# Side-chain changes at a minibinder interface with a Burkholderia protein

The target was an inclusion body protein from Burkholderia, possibly a single domain of it. The binding site lay across several strands and their neighboring loops and short helices. All structures and binding outcomes here are computed predictions, with no measurements behind them.

Target sequence: MSNTINVLVAVNTTGALEANDGQIANKGVGDFVYMADDSDTTYPAAQNYKTEGTDELLTYCQDGDTIIWRVYSISQEPSVSITGITGDVNTTFTNFQPHQITGHDGQWWTAVIHGTGTNVQYSVELKIGETNVSFDPHITAVYSDYAKR

Starting minibinder, 93 residues: MKDRKLVALYKLVVRLAAAENEEGELRAAFVLSVLSRLRKIIRDSNDDDDRRRAYRELIRDVKRSGERNGFSSEFVRSLLSLFREYFEEEERD

In silico complex, binder last:
Amino acid sequence: MSNTINVLVAVNTTGALEANDGQIANKGVGDFVYMADDSDTTYPAAQNYKTEGTDELLTYCQDGDTIIWRVYSISQEPSVSITGITGDVNTTFTNFQPHQITGHDGQWWTAVIHGTGTNVQYSVELKIGETNVSFDPHITAVYSDYAKR
Amino acid sequence: MKDRKLVALYKLVVRLAAAENEEGELRAAFVLSVLSRLRKIIRDSNDDDDRRRAYRELIRDVKRSGERNGFSSEFVRSLLSLFREYFEEEERD
């Protein structure tokens, strides 16, 4: 039995435009990304509060858990969606296969975590309006509880 | 632990979005929009009087918008309480 960890990616898309004279730029986009998750509701050992509100969220989970990423634009325009989830997660975790949840215009993505790793960096690839950008949060995945194995 | 009230607001958004229905998504977007405005007031205001005035104007707008969106009185009241706690936490800094 696995748990589901819900991850919020909130993006101030208007702020990102204003910072660069109406052009979205990859450099510095993380200043407009705010992340949070509910892992500390599921796991007392989670320390996600230390990185919440930033683009460098460390999500704590267990081997076998499902992660759901949900991206939202704080402003009405420009829109935002996830176009990929890549990085060290591809080598650290077995069979890492992130994919869109159908029917949400690329805003909701999911993957099952197979394996363990500490502070594993990954990249969330976004499309903001017509521009592709990315930022790099982290996952820690530990062994499942003995009672569940 | 610093920023506990901000984290509580983000966690509310996580829970509302995780309900996976139209009402939850509308409420999540509402909280994020108000939070964005509140954080801008806190960041950009260097004068206590101007910051408090902008905060009071925001609170009035939230009440009006909550009624227009048909959100329950309980939801709006709870949300305003969380925003007040966050605003007060930031003022002590």

On the binder's first helix, Tyr10, Val13 and Val14 rested against the target, while Lys11 formed salt bridges with target Asp40 and Glu52. From the second helix, binder Leu32 met target Leu8 and Ala10.

## The two helices facing the target's strands

Round 1 changed alanine 17 to serine and leucine 32 to tyrosine, and the variant was predicted to bind far worse than the start. Binder Ala17 had grazed target Arg70, and binder Leu32 had occupied a nonpolar patch. A bulky phenol may have fitted that patch poorly, but no reliable pose emerged and the changes were not separated.

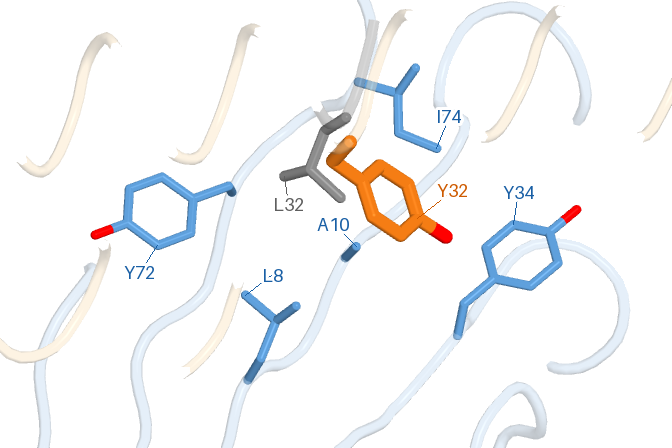
Leucine 32 to tyrosine near target Leu8, Ala10 and Tyr34, with the old side chain gray, the new one orange and target residues blue. The close-ups each come from a single predicted structure, whose polar contacts are dashed; the text counts only contacts that most of the models share.

In round 2, modeling suggested that changing valine 7 to lysine and arginine 37 to lysine brought a large gain in affinity. Binder Val7 had only brushed target Tyr49, whereas Lys7 lay against it, plausibly through its longer reach. Binder Lys37 made slight contact with target Tyr34, where arginine had made no lasting contact. Binder Asn69 also gained a hydrogen bond to the backbone of target Ile74, although binder Tyr10 left target Ala36. Neither change could be credited alone, and both were carried forward.

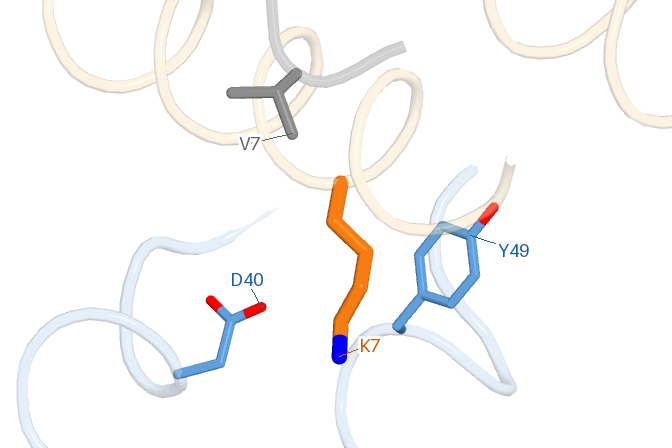
Valine 7 to lysine beside target Asp40 and Tyr49, with the old binder overlaid on the new pose.

For predicted binding, round 3, leucine 6 to methionine with alanine 18 to valine, was a large step backward from the best design so far. Binder Leu6 had lightly touched target Tyr49, and binder Ala18 had skimmed target Asn6 and Arg70. The variant could not be placed with confidence. Branched valine suits helices less well than alanine, but such faint contacts did not explain the loss.

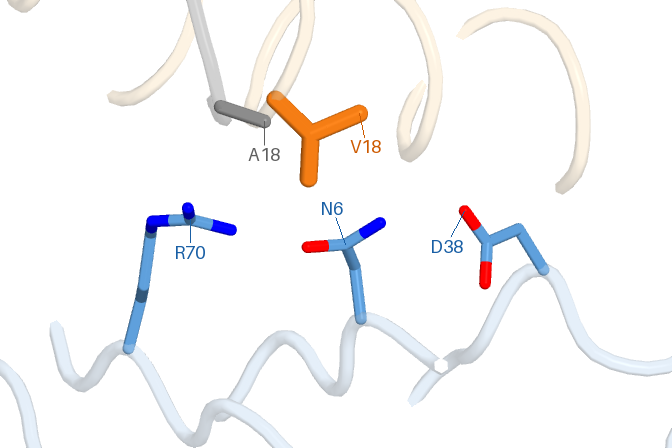
Alanine 18 to valine near target Asn6, Asp38 and Arg70.

Our calculations for round 4 indicated that leucine 32 to alanine with serine 36 to alanine strongly disfavored complex formation. In the best design so far, binder Leu32 spanned target Leu8, Ala10, Tyr34, Met35 and Ala36, while binder Ser36 met target Tyr34 and Gly53. No dependable pose remained. Shortening both side chains may have left this largely hydrophobic surface poorly covered.

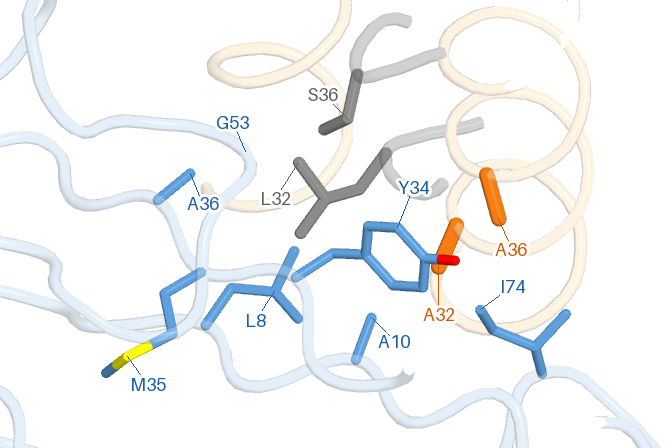
Leucine 32 and serine 36 to alanine, with target Leu8, Ala10, Tyr34 and Gly53.

The round 5 variant, valine 13 to isoleucine with leucine 32 to isoleucine, was expected to bind far worse. Binder Ile13 kept valine's contact with target Leu8, but the pose shifted, and binder Ile32 lay on target Tyr72 and Ile74, away from leucine's patch. Binder Lys11 also lost its packing against target Asp40. Since both changes preserved hydrophobic character, side-chain shape probably mattered.

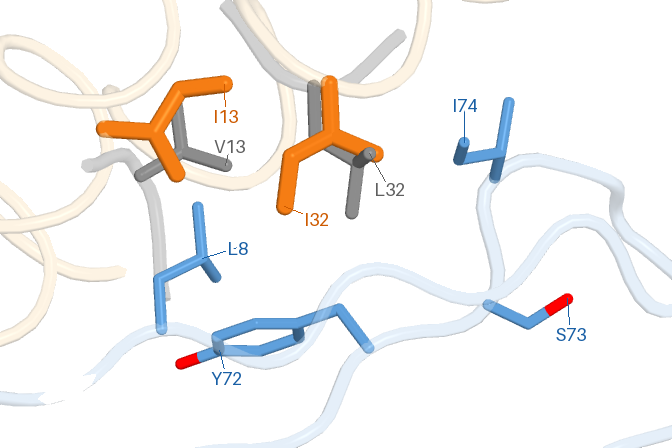
Leucine 32 and valine 13 to isoleucine near target Leu8, Tyr72 and Ile74, with the old binder overlaid on the new pose.

Upon changing alanine 18 to phenylalanine and alanine 29 to glutamine in round 6, the binder lost much of its modeled affinity. Both alanines had made only glancing contact. Binder Phe18 now reached a broad patch including target Leu8, Arg70 and Trp108, and binder Gln29 hydrogen-bonded to target Gln76 and nearby backbone. However, the binder moved, losing the packing of its Lys11 on target Asp40 and its Val14 on target Asn6. The larger residues apparently gained contacts at the expense of the overall fit.

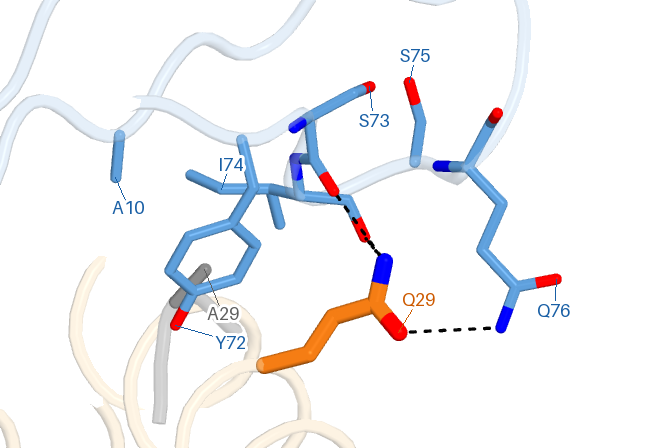
Alanine 29 to glutamine beside target Tyr72, Ser73, Ile74 and Gln76.

Round 7, phenylalanine 30 to tyrosine with leucine 32 to tyrosine, was a large setback in predicted binding. Binder Phe30 had just reached target Ile74, and binder Leu32 had covered the patch around target Leu8. The variant had no trustworthy pose. Tyrosine, alanine and isoleucine at position 32 had now all accompanied losses, suggesting a need for leucine's shape, though each came with another change.

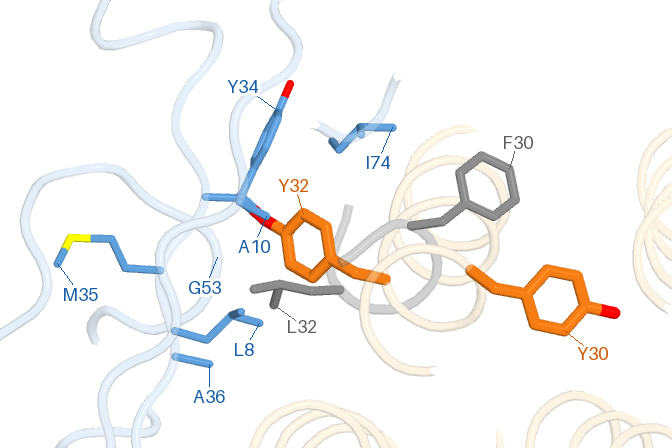
Leucine 32 and phenylalanine 30 to tyrosine, with target Leu8, Tyr34 and Ile74.

## The first helix and the edges of the site

In round 8, calculations indicated that valine 14 to alanine with glutamate 20 to threonine strongly disfavored binding. Binder Val14 had nestled against target Asn6, Ala36, Asp37 and Asp38, and Glu20, in a binder loop, had leaned on target Trp108. No convincing pose was found. Lost packing at position 14 was a plausible cause, but was not isolated.

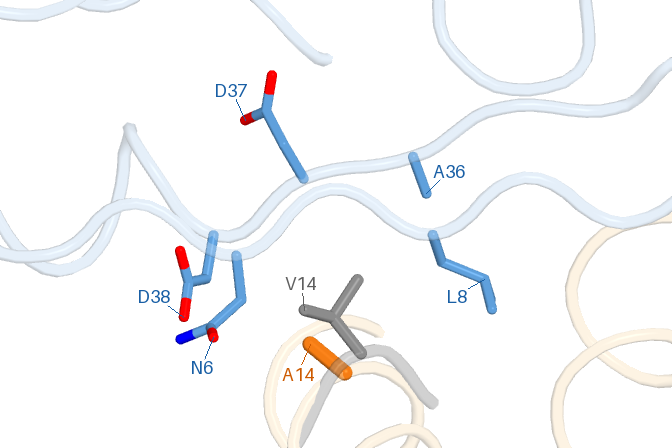
Valine 14 to alanine among target Asn6, Ala36, Asp37 and Asp38.

The round 9 variant, arginine 15 to phenylalanine with arginine 68 to methionine, was predicted to bind far worse. Binder Arg15 had grazed target Thr41, and Arg68, on the binder's third helix, had formed a salt bridge with target Glu18. The variant's placement was uncertain. Removing two positive charges may have weakened attraction to this acidic target.

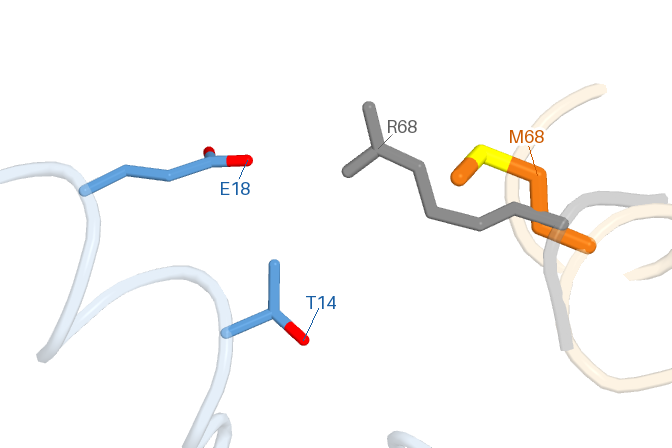
Arginine 68 to methionine near target Thr14 and Glu18, with the variant overlaid on the earlier design's pose.

## Around target Tyr72 and its adjoining loop

Modeling of round 10 suggested that, upon changing glutamate 25 to glutamine and leucine 26 to arginine, the binder gained affinity. Binder Gln25 stayed against target Tyr72 without glutamate's hydrogen bond. Where binder Leu26 had skimmed target Tyr72 and Ser73, arginine hydrogen-bonded to the backbone of target Ile74 and lay against target Gln76. A long hydrogen-bond donor probably suited this loop, though it was not tested alone. Binder Ala17 gained packing and a backbone hydrogen bond with target Tyr72, and binder Tyr10 regained target Ala36, while binder Asn69 lost its bond to target Ile74. Both changes were kept.

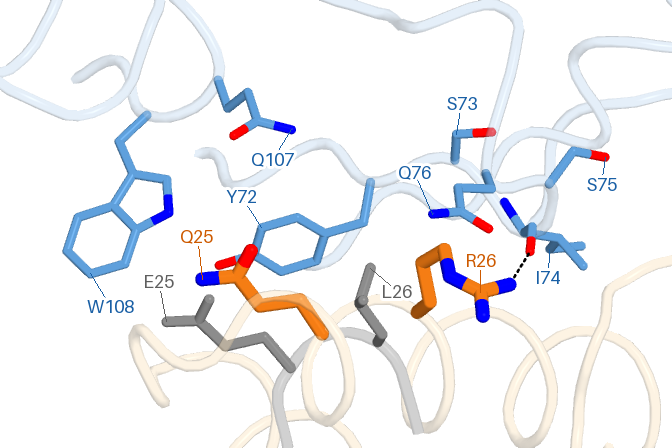
Leucine 26 to arginine and glutamate 25 to glutamine beside target Tyr72, Ile74 and Gln76.

In predicted binding, round 11, alanine 17 to glycine with alanine 54 to arginine, was neither a clear gain nor a clear loss. Binder Gly17 gave up alanine's packing on target Leu8 and Tyr72 but kept the backbone hydrogen bond to the latter, so the methyl group appeared dispensable. Binder position 54 made no lasting target contact in either form. Neither change was retained.

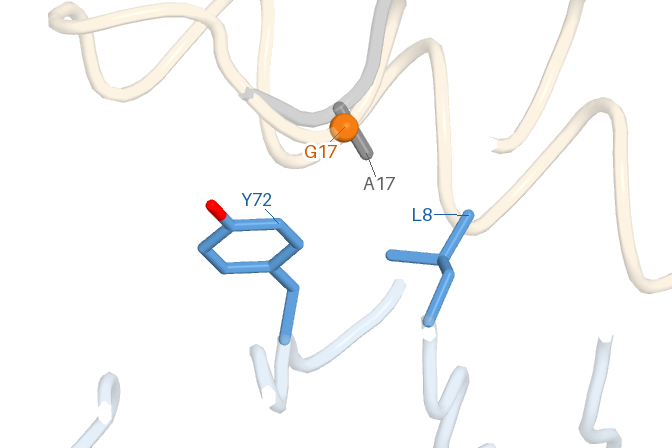
Alanine 17 to glycine beside target Leu8 and Tyr72.

## Around target Tyr34, Glu52 and Gly53

Our calculations for round 12 indicated that tyrosine 10 to methionine with arginine 68 to lysine strongly disfavored complex formation. Binder Tyr10 had covered target Ala36, Glu52 and Gly53, whereas methionine met target Tyr34 and Ala36 in a shifted pose. Binder Arg68 had by then no stable target contact, nor did its replacement, which pointed toward the missing aromatic ring.

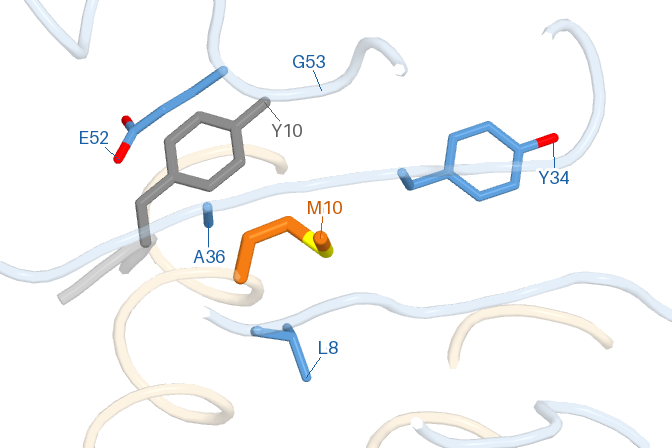
Tyrosine 10 to methionine near target Tyr34, Ala36, Glu52 and Gly53.

The round 13 variant, aspartate 3 to phenylalanine with tyrosine 10 to methionine, was expected to bind far worse. Neither residue at binder position 3 engaged the target steadily. Binder Met10 retained only target Glu52, and neighboring binder Lys11 lost its salt bridge to target Asp40 and its hydrogen bond to the backbone of target Asp37. Both methionine variants disturbed Lys11, suggesting that the tyrosine helped seat this helix.

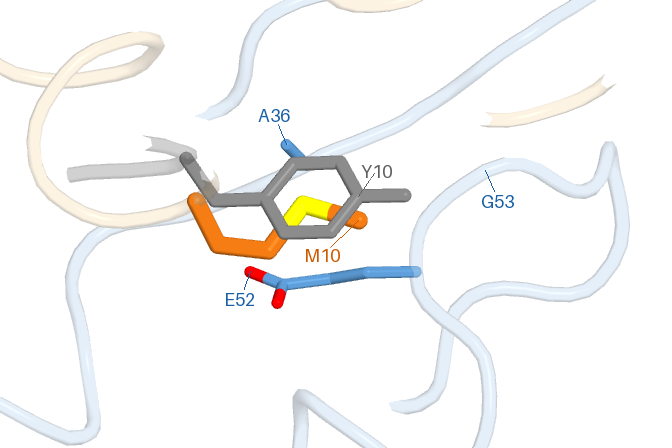
Tyrosine 10 to methionine beside target Ala36, Glu52 and Gly53.

Upon changing alanine 17 to asparagine and arginine 39 to glutamate in round 14, modeled affinity fell sharply. Binder Arg39 had hydrogen-bonded to the backbone of target Tyr49 and Glu52. In a different pose, binder Glu39 bonded to target Asn12, and binder position 17 exchanged target Leu8 and Tyr72 for target Arg70. Glutamate cannot donate arginine's hydrogen bonds and may have been repelled by target Glu52, though crowding by the asparagine could also have contributed.

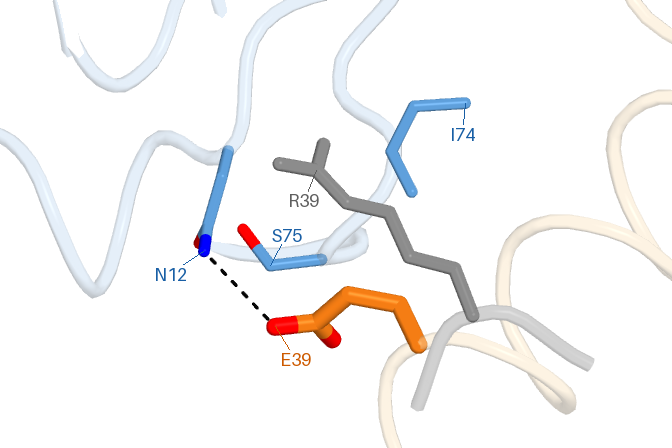
Arginine 39 to glutamate with target Asn12, Ile74 and Ser75, the old binder overlaid on the new pose.

Round 15, glutamate 20 to aspartate with serine 33 to valine, left predicted binding about level with the best design so far. Binder Glu20 no longer had a steady partner, and aspartate only brushed target His104. Serine and valine at binder position 33 both rested on target Tyr34, suggesting that this contact needed no hydroxyl. These changes were not carried forward.

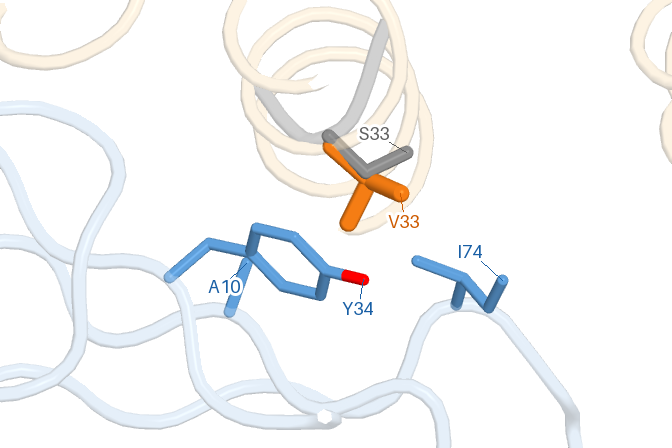
Serine 33 to valine near target Ala10, Tyr34 and Ile74.

## The interface as a whole

The best design overall came from round 10 and was predicted to bind far better than the start, with a confidently modeled interface. It carried valine 7 to lysine, glutamate 25 to glutamine, leucine 26 to arginine and arginine 37 to lysine.

Final sequence: MKDRKLKALYKLVVRLAAAENEEGQRRAAFVLSVLSKLRKIIRDSNDDDDRRRAYRELIRDVKRSGERNGFSSEFVRSLLSLFREYFEEEERD

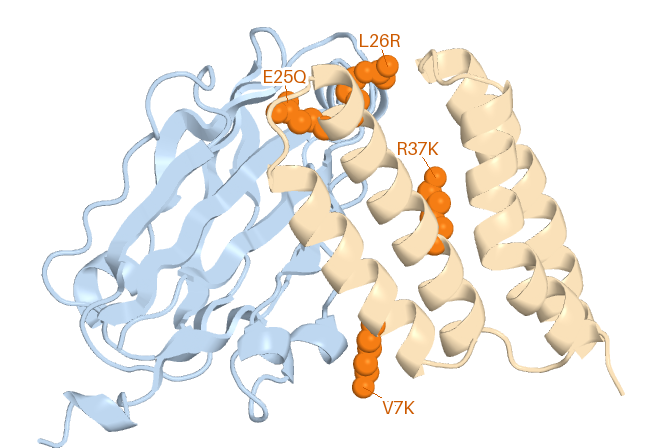
The final complex, with the target pale blue, the binder pale orange and side chains that differ from the start as orange spheres.

The predictions favored a closely fitted nonpolar center: leucine at binder position 32 and valines at 13 and 14 over the target's strands, with tyrosine at 10 beside them. Around it, they favored long, positively charged binder side chains: Lys7 on target Tyr49, Lys11 between target Asp40 and Glu52, and Arg26 and Arg39 hydrogen-bonding to target backbone. Small residues seemed to suit binder positions 17, 18 and 29, while 33 accepted serine or valine.

Because changes came in pairs, these preferences remained inferences. The predictions argued against reshaping binder Leu32, trimming Val14, removing the Tyr10 ring, stripping positive charge from the rim, or enlarging the interface alanines, even when the larger residues made new contacts.